Side-chain requirements for a minibinder against a glutaredoxin domain-containing protein

A surface that interleaves hydrophobic and charged groups asks a binder to cover the former without stranding the latter. The site on this glutaredoxin domain-containing protein is of that kind: a helix carries leucine and valine among arginine, lysine and glutamate, and the flanking loops expose polar backbone. All structures and outcomes here are computed, with no experimental confirmation.

Target sequence: MPKIIIYTTPTCVYCKMAKAFFKEHSLAYEEKDVASDLEARKTMVEKSGQLGVPVIDIGGQIVVGFDKSALTELSGVK

Starting binder, 73 residues: SDEEFEKEVEEVFEEFKKEVKEKGMSLEEQMDYLRKKFPGYRVFQWPLEDGYVDTLVRNKNGKVVVLRLRINQ

Predicted starting complex, target first:
Amino acid sequence: MPKIIIYTTPTCVYCKMAKAFFKEHSLAYEEKDVASDLEARKTMVEKSGQLGVPVIDIGGQIVVGFDKSALTELSGVK
Amino acid sequence: SDEEFEKEVEEVFEEFKKEVKEKGMSLEEQMDYLRKKFPGYRVFQWPLEDGYVDTLVRNKNGKVVVLRLRINQ
């Protein structure tokens, strides 16, 4: 099981969709709220080079946005 | 090095803070200033609801330095 970290904001629709995908497939994840957490925001920009959410760190690989195909492949579901 | 990068950015940030206050720079003017000072780096701004803006500068290695500045005083 790869370690999953998702960077989100409270109003991000695609972040909610990504979390629903993780829950649907029983994938554990850690959520970091970049609107309130400066260190998380800094880390997200370090990892992804951009400010848009969601940013997903799955096993050390960075997926920008809710890319269902990439997440399916990297997580090994179905 | 990342340490040299951090020192360089912090020196520019000290002057930048003074310029923003003295000139009353808009967010757009701030970005223009920062991009001219950091031509080899990527610059980002994150406006906060309480009148602050976080400015982030990222080098080619991915290291980020952050300045938080109040703009709605």

The binder meets the site with three strands. The first supplies R42, F44 and W46, the second D54, L56 and R58, and the third K63, V64, V66 and R68. Mutations always refer to the binder, and each variant is made from and compared with the template, the best design up to that point.

Following G62P/R68Q, the complex shows impaired predicted binding. In the template, G62 grazes target E46, and R68 lies near the like charge of target R41. The variant has no reliable pose. Proline may strain the strand enough to outweigh any relief of repulsion.

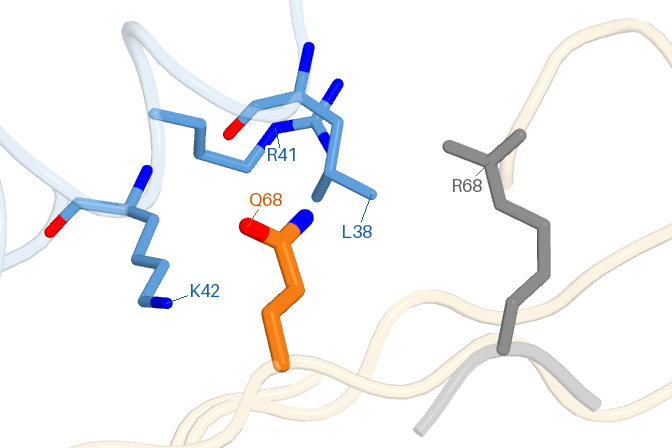
R68Q is laid onto the template pose near target L38, R41 and K42, with the old side chain gray, the new one orange and target residues blue. Only one of the repeated predictions is pictured each time, with dashes for its possible hydrogen bonds; only those that persist from model to model count as bonds in the text.

According to the prediction, W46Q/D54E/V64I/V66D makes the binder worse at holding the target. W46 had covered target T9, V34, A35, R41 and L51, and V66 had rested against target L38 and K42. The new contacts are uncertain, but aspartate beside a leucine could be costly to desolvate.

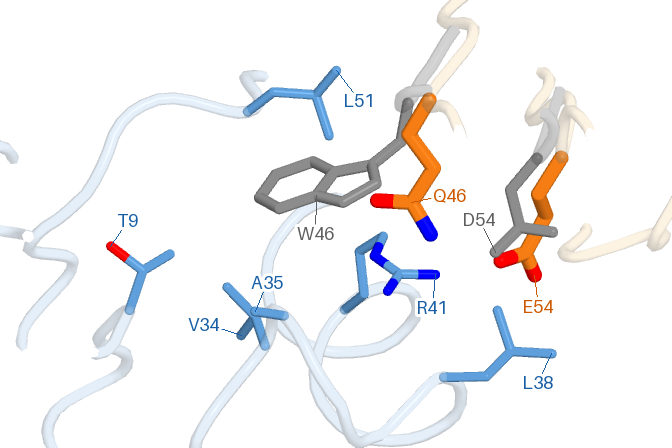
W46Q and D54E are overlaid on the template pose near target V34, L38, R41 and L51.

With R42T/W46V/D54E/R58M, the modelled hold on the target loosens. R42 had hydrogen-bonded to the backbone of target G49, and R58 to that of target V45 and E46. No dependable arrangement emerges, perhaps because threonine lacks the reach and methionine the donors for those bonds.

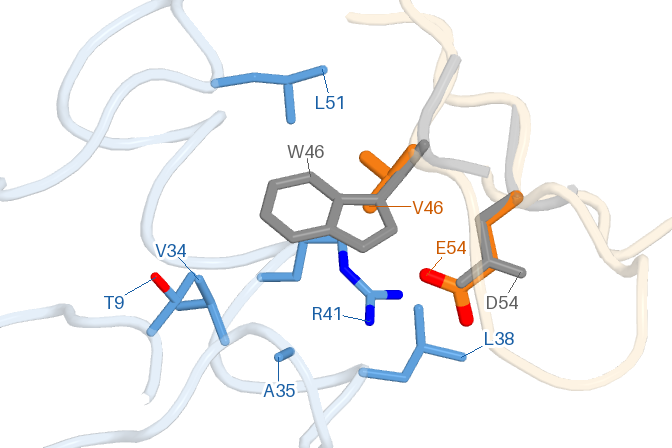
W46V and D54E are overlaid on the template pose near target V34, L38, R41 and L51.

In the R42T/D54I/R58V/V66Y variant, predicted recognition of the target is poorer. The same arginines are lost, along with the carboxylate that forms a salt bridge to target R41. Losing these polar anchors may explain why the binder cannot be placed securely.

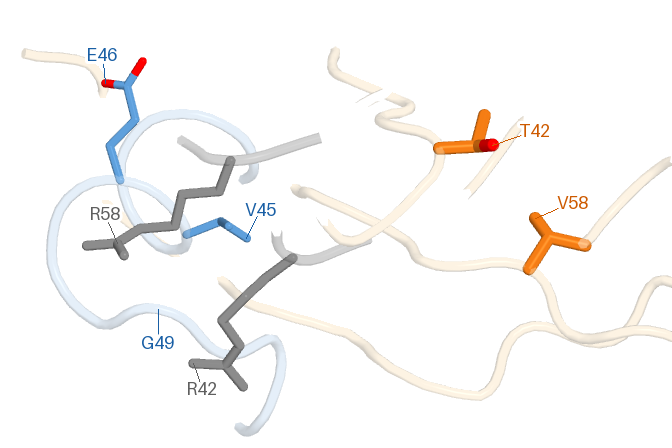
R58V and R42T are set on the template pose beside target V45, E46 and G49.

Following K63S/V64W, computed binding is impaired. K63 had sat near the positive charge of target K42, while V64 had nestled against target K42, V45 and E46, bonding to E46 through its backbone. Tryptophan may obstruct this close approach, although its position is unresolved.

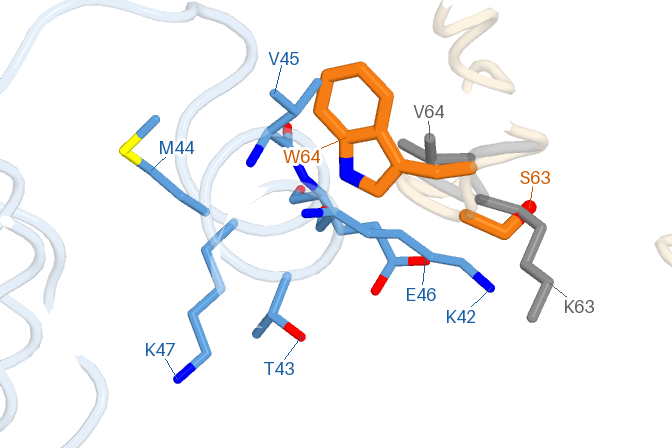
V64W and K63S are set on the template pose beside target K42, V45 and E46.

The prediction is that W46A/L67K leaves the binder worse at holding the target. The broad indole contact is removed, whereas L67 had no lasting contact to lose. Without a trustworthy pose, neither mutation can be singled out.

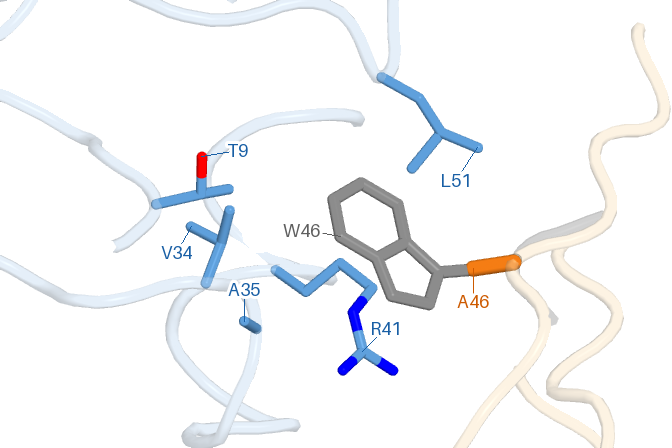
W46A is shown with target T9, V34, A35, R41 and L51.

With W46A/V66A, the predicted hold tightens greatly, and this variant replaces the starting design as the template. A46 retains only target L51 and A66 only target L38, but binder L48 now reaches target A35, and binder D54 and L56 press against target R41. Smaller side chains plausibly let the sheet settle closer to the helix. Since W46A also appears in the preceding variant, its effect seems to depend on its company, and V66A is not tested alone.

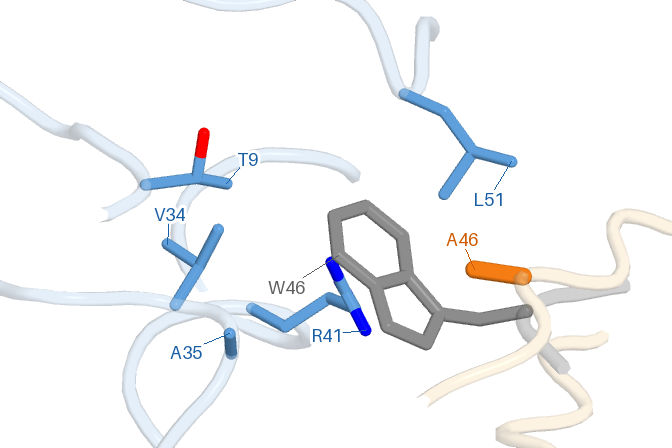
W46A is shown among target T9, V34, A35, R41 and L51.

In the A46F/R58K variant, modelled recognition is far poorer, and no firm pose is found. Phenylalanine returns bulk beside target L51, while lysine lacks the forked guanidinium that bonded to the backbone of target V45 and E46. Either change could unseat the sheet.

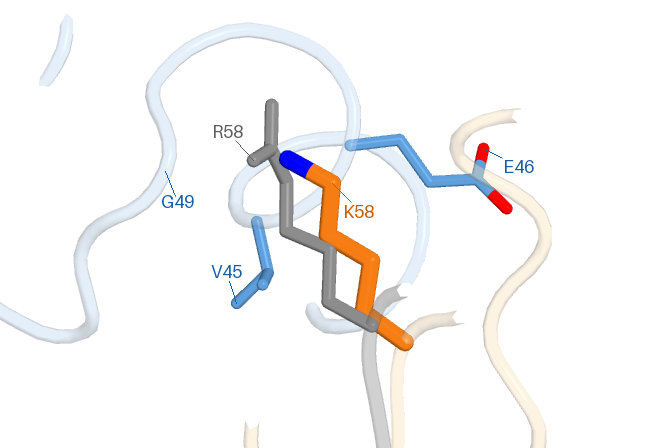
R58K is shown with target V45, E46 and G49.

Following V9A/K17E, the complex shows impaired predicted binding. Both positions lie in the binder's first helix and make no persistent target contact before or after, so the contacts do not explain the result.

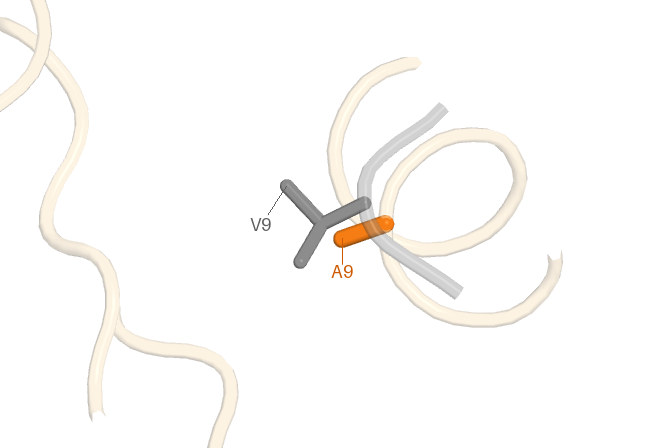
V9A is shown with no target residue close enough to draw.

According to the prediction, R42N/F44L/L48Y/V64N makes the binder far worse at holding the target. F44 had covered target V45, G49 and L51, and L48 had met target A35. The new geometry is uncertain, but losing the aromatic ring and making position 64 polar could both weaken burial of target V45.

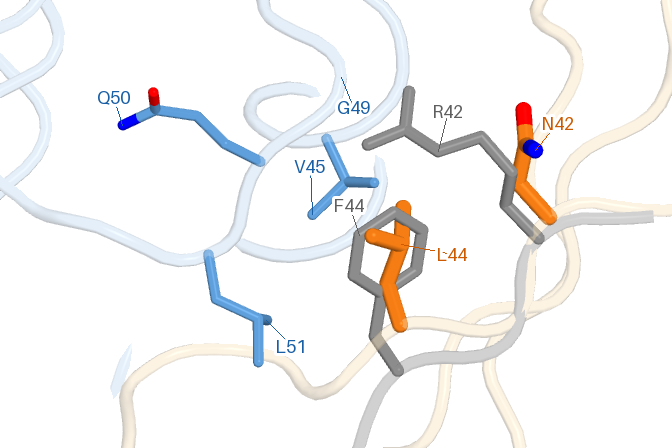
F44L and R42N are overlaid on the template pose near target V45, G49, Q50 and L51.

With F44Q/V64K, the computed hold loosens sharply, leaving the pose undefined. Hydrophobic neighbours of target V45 become polar, and the lysine would bring positive charge toward target K42. This again suggests that the patch needs nonpolar cover.

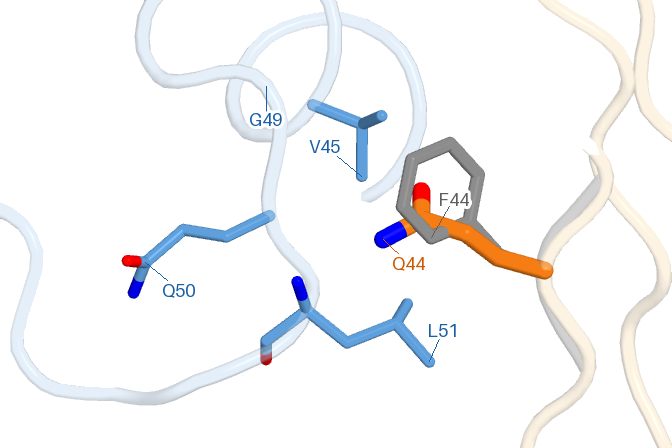
F44Q is overlaid on the template pose near target V45, G49, Q50 and L51.

In the L48V/D54G/L56R/R68K variant, predicted recognition is much poorer. In the template, D54 and L56 lie against target R41, and R68 hydrogen-bonds to the backbone of target A35 and S36. No reliable complex results, plausibly because target R41 loses its counter-charge and faces another arginine.

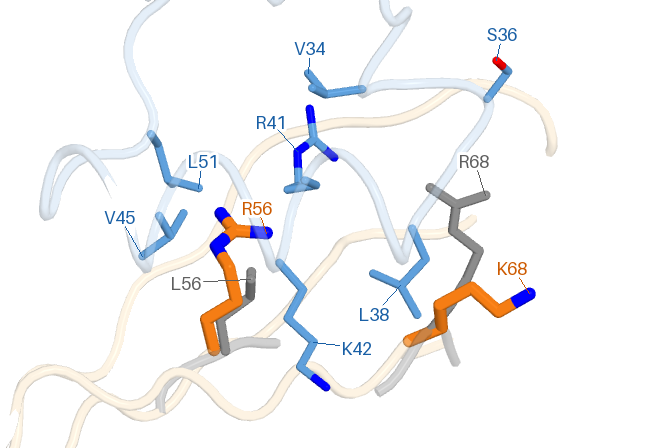
R68K and L56R are set on the template pose near target S36, L38, R41 and V45.

Following R42N/V64K, modelled binding is severely impaired, and the binder's placement is uncertain. Asparagine is probably too short to reach the backbone of target G49, and lysine again replaces a compact hydrophobic contact beside target K42.

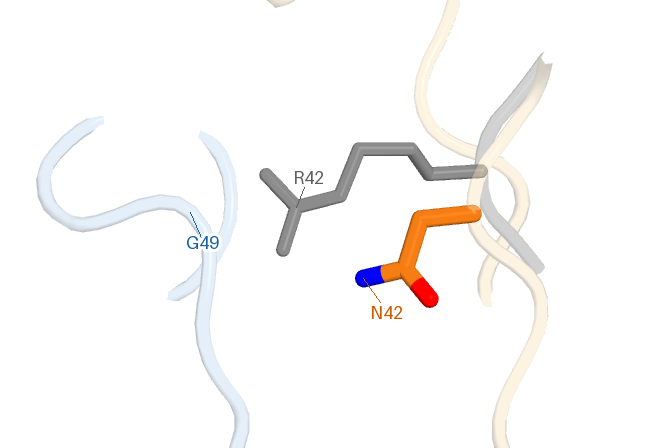
R42N is set on the template pose beside target G49.

R42A/A46E is predicted to make the binder much worse at holding the target. Alanine cannot supply the side-chain hydrogen bond to target G49, and glutamate puts a charge where A46 touched target L51. Both are plausible costs, though no dependable pose distinguishes them.

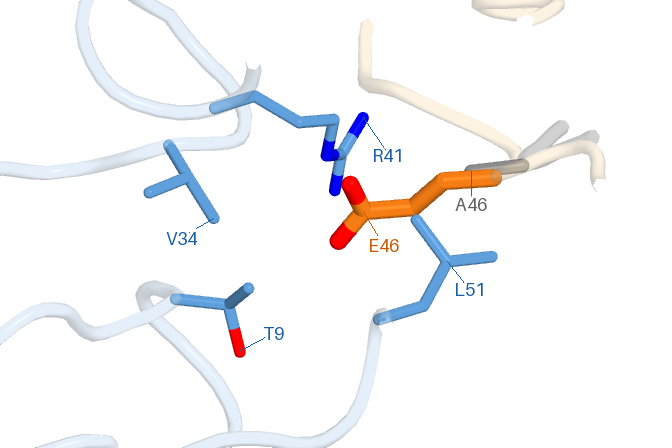
A46E is laid onto the template pose near target T9, V34, R41 and L51.

With K63G/V64Y, the expected hold loosens greatly, and the new contacts cannot be assigned. Any benefit of removing the charge near target K42 is evidently outweighed. Glycine may make the strand too flexible, or tyrosine may crowd target V45 and E46.

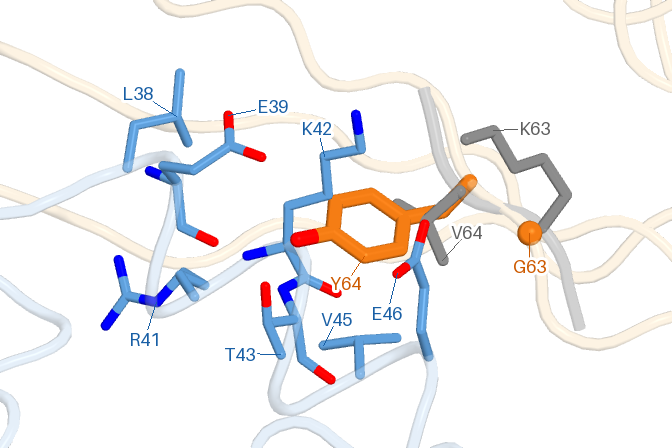
V64Y and K63G are laid onto the template pose near target K42, V45 and E46.

In the Q45I/E49P/T55A/L67K variant, predicted recognition is better, and all four mutations enter the template. Binder positions 45 and 67 still only brush target L51 and L38, respectively, while 49 and 55 make no regular contact. The gains appear elsewhere: binder F44 meets target Q50, A46 meets target R41, and A66 meets target K42. A small adjustment of the sheet is a possible cause, but no single mutation can be credited.

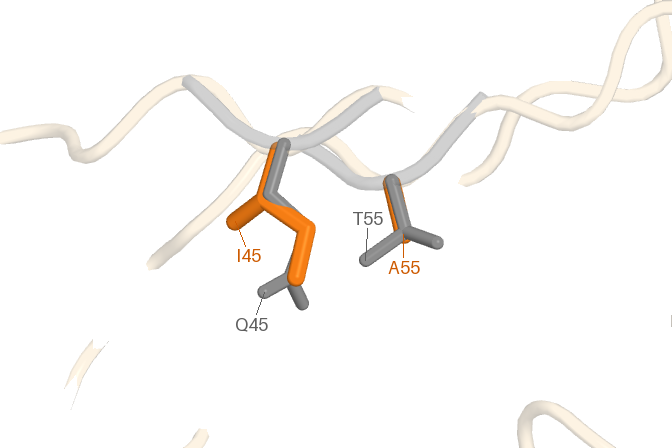
Q45I and T55A are shown with no target residue close enough to draw.

Following L56F/R58M, computed binding is strongly impaired, with no well-defined pose. L56 had fitted against target R41 and V45, where phenylalanine may be too large. Methionine keeps a long chain at position 58 but cannot donate hydrogen bonds to the target backbone.

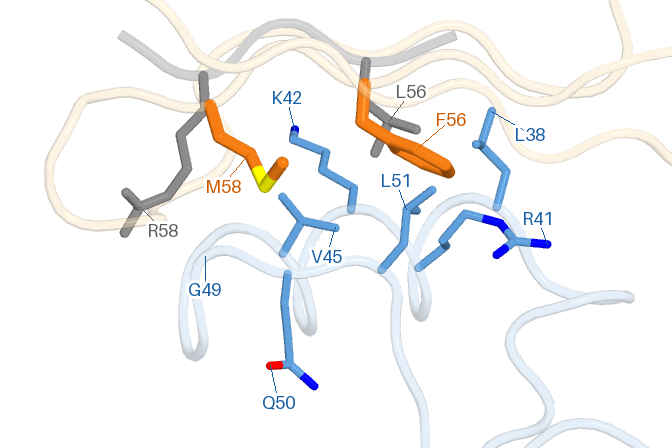
L56F and R58M are overlaid on the template pose near target R41, V45 and G49.

According to the prediction, K17E/F38L makes the binder better at holding the target, and both mutations are carried forward. Neither position, in the binder's first helix and a loop, steadily touches the target before or after, so the contacts leave the gain unexplained. K17E earlier accompanied a loss alongside V9A and cannot be assumed helpful alone.

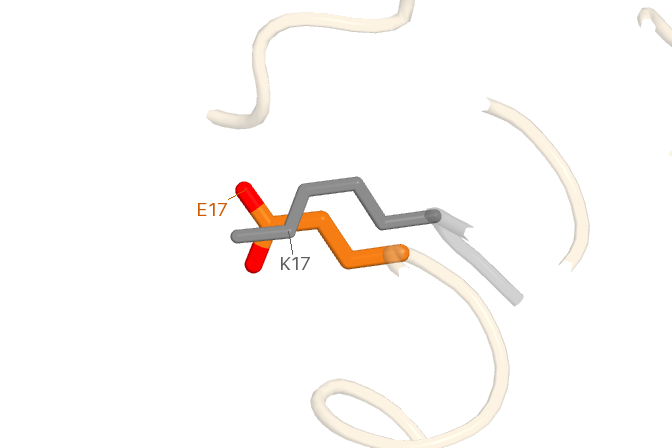
K17E is shown with no target residue close enough to draw.

With R42L/V64Y, the modelled hold loosens drastically, and the binder has no secure placement. Leucine cannot reproduce the hydrogen bond to target G49, and an aromatic ring may again be too bulky for the space beside target K42, V45 and E46.

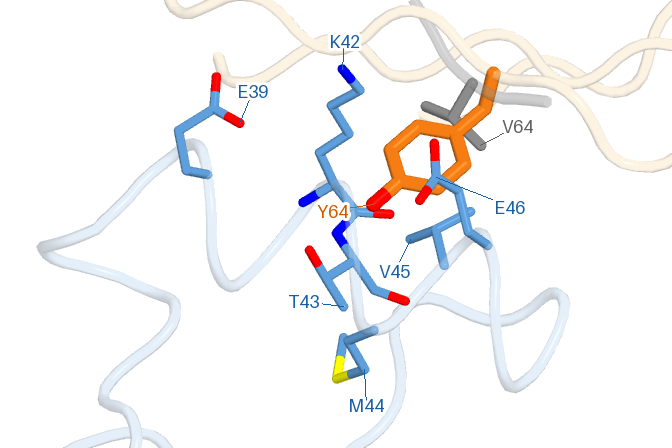
V64Y is overlaid on the template pose near target K42, V45 and E46.

The best design overall is therefore K17E/F38L/Q45I/W46A/E49P/T55A/V66A/L67K. Its interface is confidently modelled, and its predicted binding is far better than that of the starting design.

Final sequence: SDEEFEKEVEEVFEEFEKEVKEKGMSLEEQMDYLRKKLPGYRVFIAPLPDGYVDALVRNKNGKVVAKRLRINQ

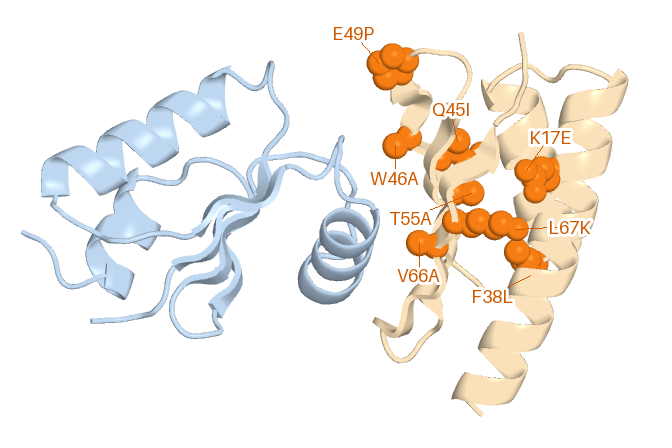
The final complex is shown with the target pale blue, the binder pale orange and the side chains that differ from the start as orange spheres.

The predictions favor a sheet that covers target V45 with nonpolar side chains, namely an aromatic F44, a medium-sized L56 and a compact V64, while L48 extends the cover to target A35. Around these, they favor binder D54 paired with target R41, and long hydrogen-bond donors facing the target backbone: R42 toward G49, R58 toward V45 and E46, and R68 toward A35 and S36. The largest predicted gain comes from alanines at binder positions 46 and 66 together. Because every variant combines mutations, these individual roles remain inferences. The predictions argue against bulky or polar residues at binder position 64, renewed bulk or charge at 46, positive charge at 56, and removal of the salt bridge or the backbone-binding arginines.